Designing a nanobody against the arabinose operon regulatory protein

The target is the arabinose operon regulatory protein, or a domain of it: MPNQDKNIKRSKEILTSYFAFLDQHIDDVVQGRVPEFMELNQIARELAVSHQHLSDTIQQETGHHPCHFYDEKIIDQAKKLLKETEVPIAQVAMQLTYDPSNFSKFFKKWTGQTPGNFRKSISDQ

The starting nanobody, numbered sequentially along its chain, is: DVQLVESGGGLVQPGGSLRLSCAASGFTSDHFILGWFRQAPGKEREFIGSIDVEDGETFYAVSEKGRFTISRDNSKNTLYLQMNSLRPEDTAVYYCAAGRGVFPAHSMEYWGQGTLVTVSS

All structures and binding outcomes described here are computed predictions, not measurements.

1. The first design changes binder Arg100 to Tyr in the CDR3 loop, where the arginine only grazes target His65. With this substitution, the predicted complex is about as tight as before. The tyrosine rests against His65, but this contact apparently adds little. The starting nanobody remains the baseline.

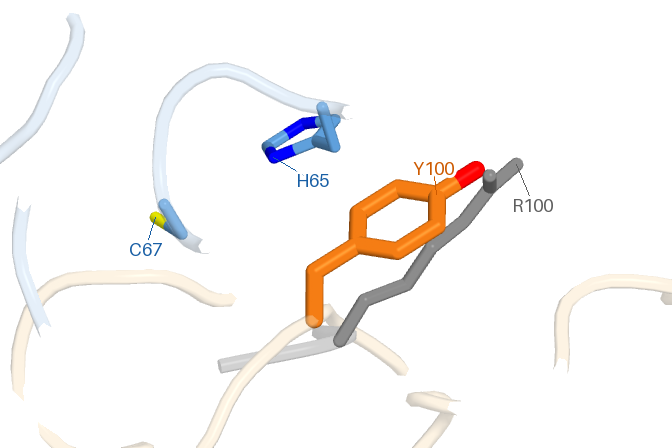
Arg100 to Tyr near target His65 and Cys67, with the old side chain gray, the new one orange and target residues blue. These views use one predicted model apiece and draw its polar contacts as dashes; a bond that most other predictions lack is treated as absent in the text.

2. Binder Asp55 to Leu replaces a CDR2 residue that forms a salt bridge with target Lys109. Predicted binding after the substitution is weaker. The nanobody cannot be placed reliably on the target, plausibly because leucine offers the lysine no opposite charge. The baseline stands.

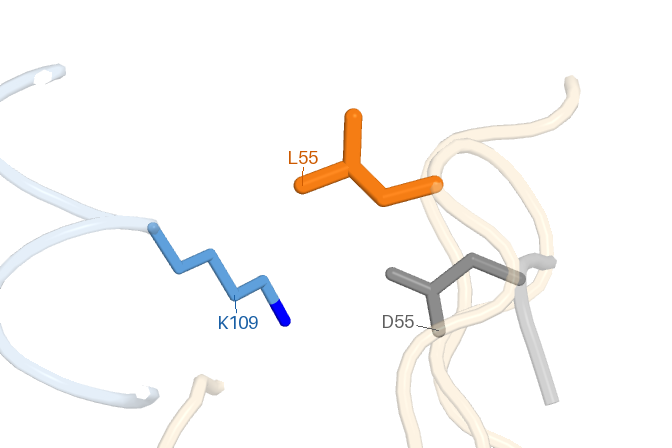
Asp55 to Leu, shown with target Lys109.

3. Binder Asp55 to Tyr exchanges the same partner of target Lys109 for an aromatic residue. The computed verdict is that binding worsens. No dependable arrangement emerges, which suggests that a ring and hydroxyl cannot stand in for the carboxylate either. Asp55 stays.

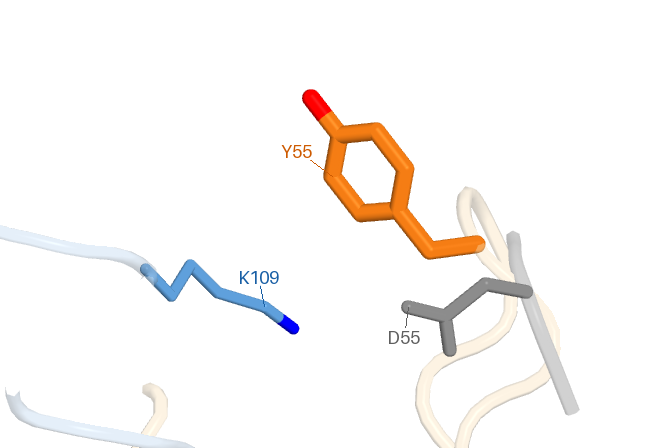
Asp55 to Tyr, shown with target Lys109.

4. Binder Gly101 to Trp adds a large ring in CDR3, where glycine lightly brushes target Cys67 and Asp71. When it is introduced, the modelled complex is weaker. Its geometry is uncertain, but the loop may lack room for a side chain or need glycine's backbone freedom. Gly101 stays.

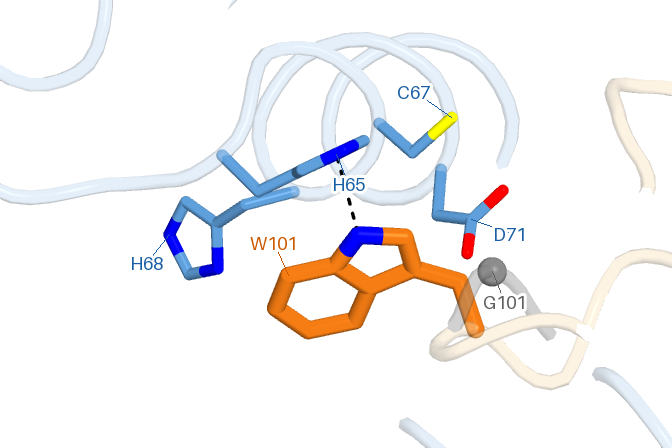
Gly101 to Trp beside target His65, Cys67, His68 and Asp71.

5. This design combines binder Glu57 to Asp in CDR2 with Arg100 to Tyr and Val102 to Leu in CDR3. Glu57 touches target Lys105 and pairs with Lys109, while Arg100 grazes target His65. Val102 contacts target Asp71, Phe106 and Trp110, and its backbone hydrogen-bonds to Asp71. Binding after these substitutions is predicted to be stronger. Asp57 keeps the salt bridge, Tyr100 lies against target His65, and the longer Leu102 adds target Lys109 to valine's contacts. Fuller packing may help, but no single substitution can be credited, and Tyr100 alone makes little difference. All three enter the baseline.

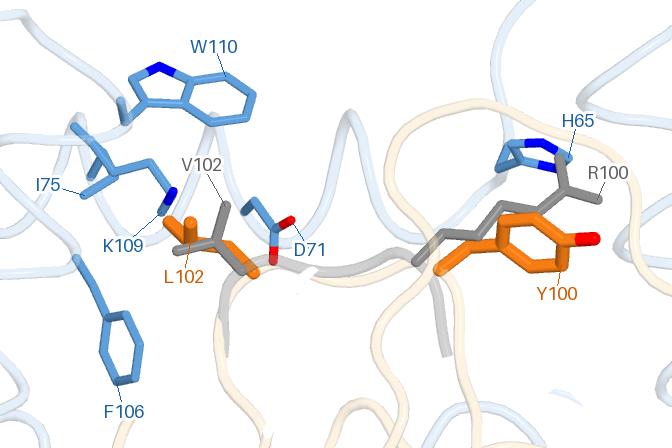
Val102 to Leu and Arg100 to Tyr among target His65, Asp71, Phe106, Lys109 and Trp110.

6. Binder Glu109 to Asp shortens a CDR3 side chain that touches target Leu40 and hydrogen-bonds to His51. The prediction is that binding worsens. Aspartate bonds to both target His51 and His65 but no longer reaches Leu40, a loss that may outweigh the gain in this loop arrangement. The baseline is unchanged.

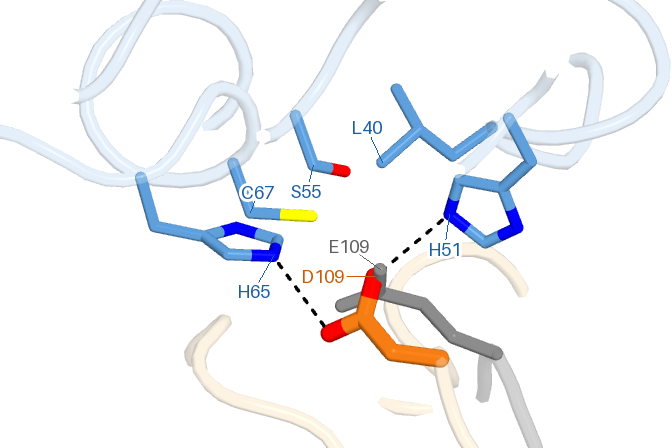
Glu109 to Asp near target Leu40, His51 and His65.

7. Binder Asp52 to Pro, Asp55 to Thr and Leu102 to Gly are made together. Both CDR2 aspartates form salt bridges with target Lys109, and the leucine contacts target Asp71, Phe106, Lys109 and Trp110. With these substitutions, the predicted complex is far weaker. No trustworthy placement is found. Losing two charges and a hydrophobic side chain is a likely cause, although the effects cannot be separated. None is kept.

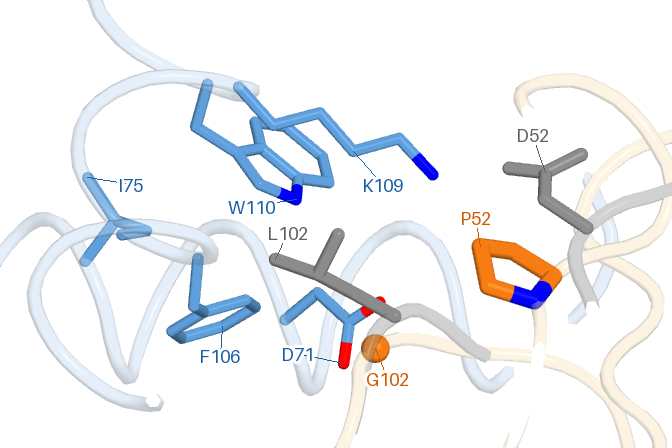
Leu102 to Gly and Asp52 to Pro with target Asp71, Phe106, Lys109 and Trp110.

8. Binder Gly101 to Phe puts a phenyl ring where glycine skims target Cys67 and Asp71. Computed binding afterward is much weaker. The ring scarcely meets Asp71, and the nanobody shifts: binder Leu102 loses its hold on target Asp71, and binder Phe59 moves from target Phe106 to Asn102. The ring seems to disturb its neighbors while contributing little, and it is discarded.

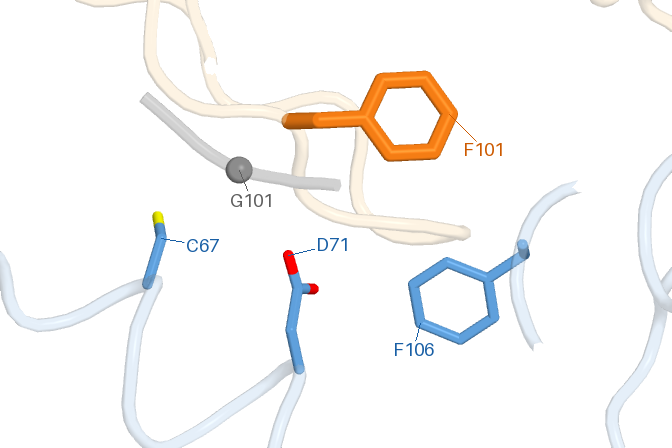
Gly101 to Phe beside target Cys67, Asp71 and Phe106.

9. Binder Phe103 to Gly removes a CDR3 ring that lies against target Asp71, Ile74, Ile75, Tyr98 and Phe106. The modelled verdict is improved binding. The nanobody repositions, and the Gly103 backbone hydrogen-bonds to target Asp71. Binder Thr58 gains a backbone hydrogen bond to target Lys105, and binder Lys65 a salt bridge with target Asp99, although some packing against target Phe106 and Trp110 is lost. A more flexible loop may allow a better overall fit. This design becomes the baseline.

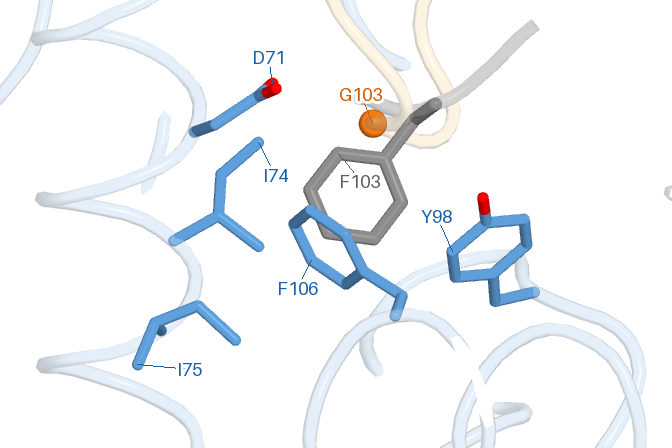
Phe103 to Gly among target Asp71, Ile74, Ile75, Tyr98 and Phe106.

10. Binder Gly101 to Ile places a branched side chain where glycine just reaches target Cys67 and Asp71. When it is introduced, the complex is expected to be far weaker. There is no reliable geometry to inspect, but the result suggests that the difficulty here extends beyond aromatic rings. The baseline stands.

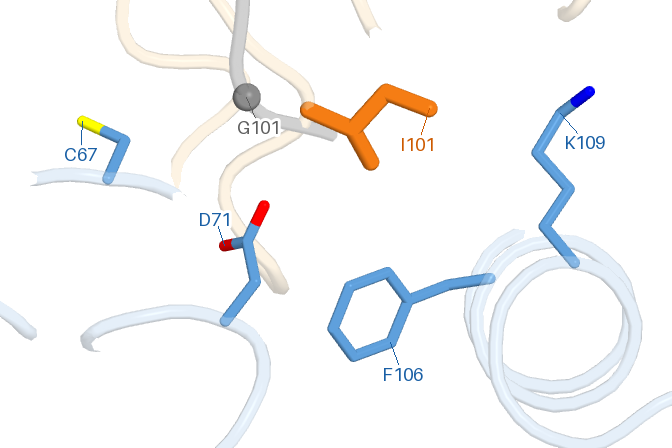
Gly101 to Ile with target Cys67, Asp71, Phe106 and Lys109.

11. Binder Leu102 to Ile alters a residue that touches target Phe106 and Lys109 and makes backbone hydrogen bonds to Asp71 and Tyr98. Predicted binding after the substitution is about the same. Isoleucine preserves all these contacts, and gains and losses elsewhere appear to cancel. Leu102 stays.

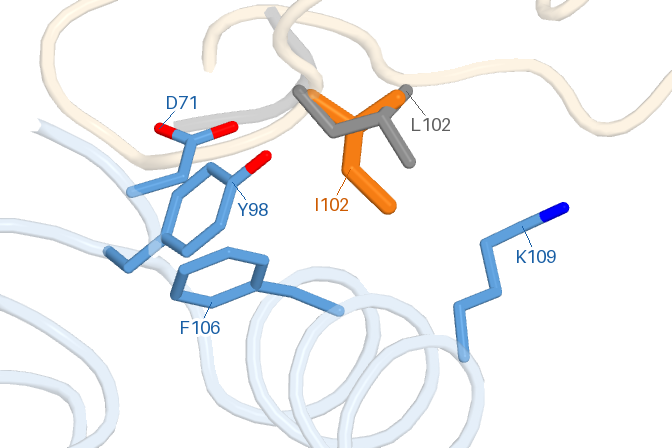
Leu102 to Ile near target Asp71, Tyr98, Phe106 and Lys109.

12. Binder Glu109 to Asp is now made in the Gly103 baseline, where the glutamate hydrogen-bonds to target His51 and His65. The prediction is that binding improves. Aspartate holds His65 but gives up the bond to His51, and binder Lys65 loses its salt bridge with target Asp99, so the contacts do not explain the gain. Only Gly103 distinguishes this sequence from design 6, suggesting that the rearranged loop changes which length suits. Asp109 joins the baseline.

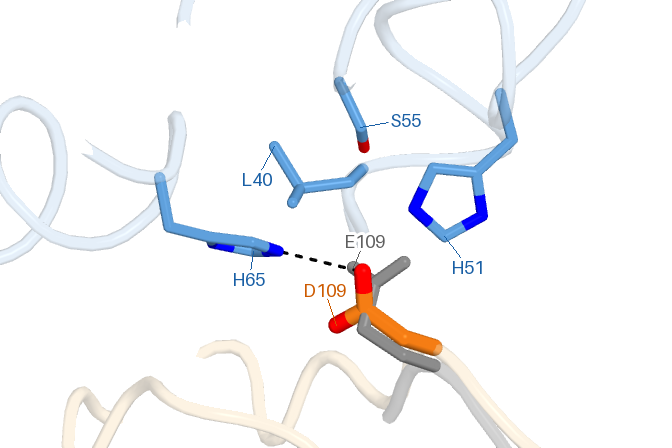
Glu109 to Asp with target Leu40, His51, Ser55 and His65.

13. Binder Asp109 to His replaces the carboxylate that touches and hydrogen-bonds to target His65. With this substitution, the modelled complex is far weaker. Histidine makes only glancing contact with target His51, Gln52 and Ser55, probably because its bulkier, largely neutral ring cannot reproduce the acid's bond to His65. Asp109 stays.

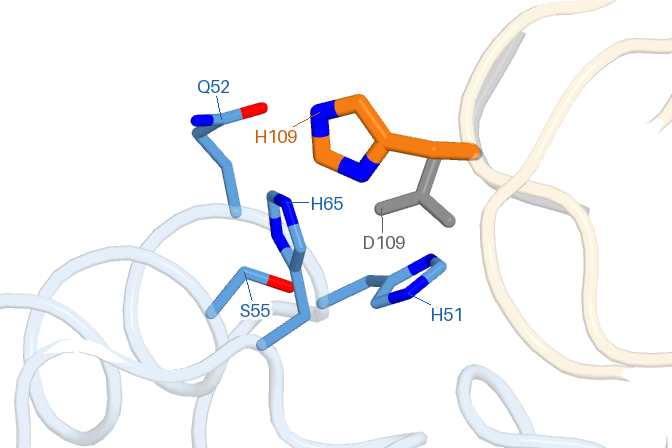
Asp109 to His near target His51, Gln52, Ser55 and His65.

14. Binder Asp52 to Gln exchanges a salt-bridge partner of target Lys109 for a longer, neutral amide. Binding afterward is predicted to be much weaker. Glutamine hardly meets the lysine, and binder Leu102 and Gly103 lose backbone hydrogen bonds to target Tyr98 and Asp71, respectively. The charge pair may therefore help position CDR3 as well. Asp52 stays.

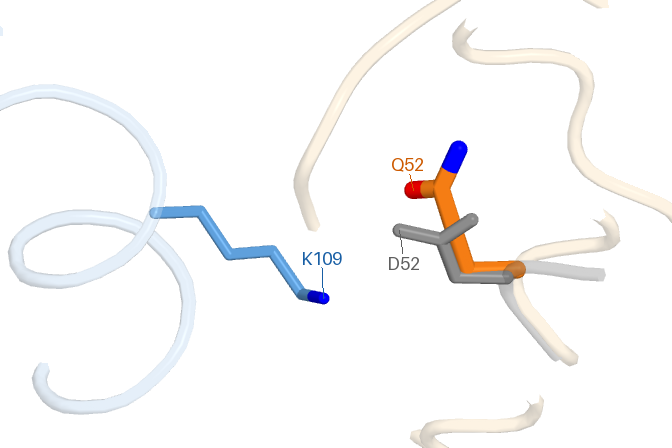
Asp52 to Gln, shown with target Lys109.

15. Binder Gly101 to His brings a polar ring to the site of glycine's faint contact with target Cys67 and Asp71. The computed verdict is worsened binding. Histidine does settle against both residues, so the cost may lie in loop strain that the added contact cannot repay. The baseline is unchanged.

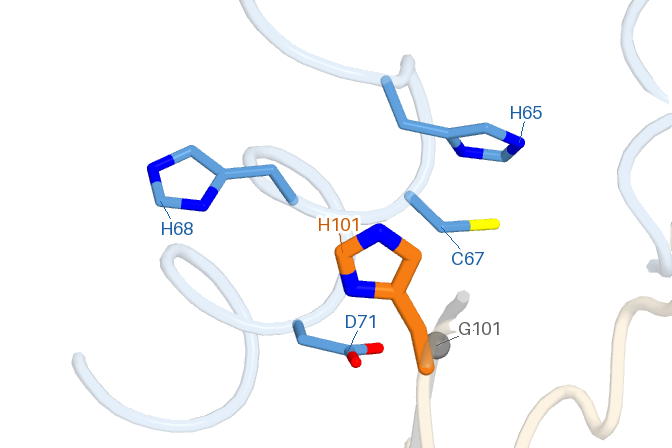
Gly101 to His beside target His65, Cys67, His68 and Asp71.

16. This design combines binder Phe59 to Glu in CDR2 with Gly101 to Ser and Ala105 to Trp in CDR3. Phe59 lies against target Asn102, Lys105 and Lys109, Gly101 skims target Cys67 and Asp71, and Ala105 touches target Tyr70. When all three are introduced, the predicted complex is far weaker. Ser101 hydrogen-bonds to target Asp71, but neither Glu59 nor Trp105 finds a lasting partner. The nanobody shifts and loses its backbone bonds to target Lys105 and Asn102. Disruption around CDR2 probably contributes, though no one substitution can be blamed. None is kept.

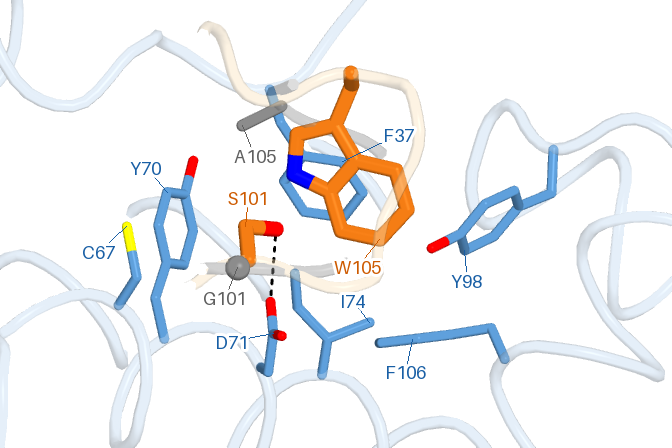
Ala105 to Trp and Gly101 to Ser among target Phe37, Cys67, Tyr70, Asp71 and Tyr98.

The best design overall is design 12, which is predicted to bind far better than the starting nanobody. It carries Glu57 to Asp, Arg100 to Tyr, Val102 to Leu, Phe103 to Gly and Glu109 to Asp.

Its sequence is: DVQLVESGGGLVQPGGSLRLSCAASGFTSDHFILGWFRQAPGKEREFIGSIDVEDGDTFYAVSEKGRFTISRDNSKNTLYLQMNSLRPEDTAVYYCAAGYGLGPAHSMDYWGQGTLVTVSS

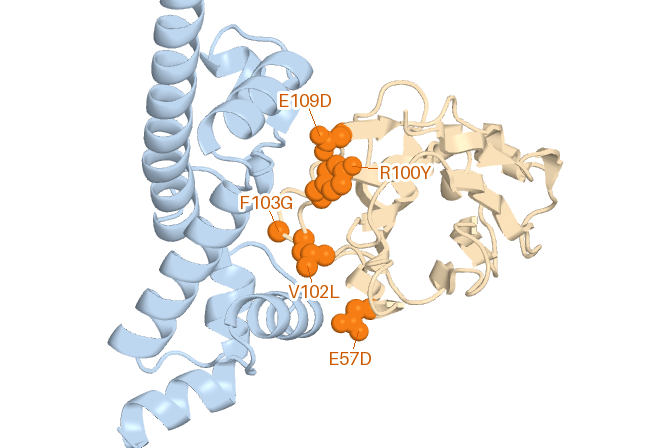
The whole final complex, with the target pale blue, the binder pale orange and the side chains that differ from the start as orange spheres.

The predictions favor a binder that surrounds target Lys109 with acidic side chains at positions 52, 55 and 57. Beside them, the best design keeps Phe59 against target Asn102, Lys105 and Lys109, flanked by backbone hydrogen bonds from binder Thr58 and Tyr60. In the framework, binder Arg45 pairs with target Glu39.

In CDR3, the predictions favor glycine at 101, leucine or isoleucine at 102 against target Phe106, and glycine at 103, with the loop's backbone bonding to target Asp71 and Tyr98. Binder position 109 is best served by an acid facing target His65, with aspartate preferred only once Gly103 is present. The changes to avoid are neutralizing binder Asp52 or Asp55, placing histidine at 109, and adding bulk at 101, even when that bulk makes new contacts.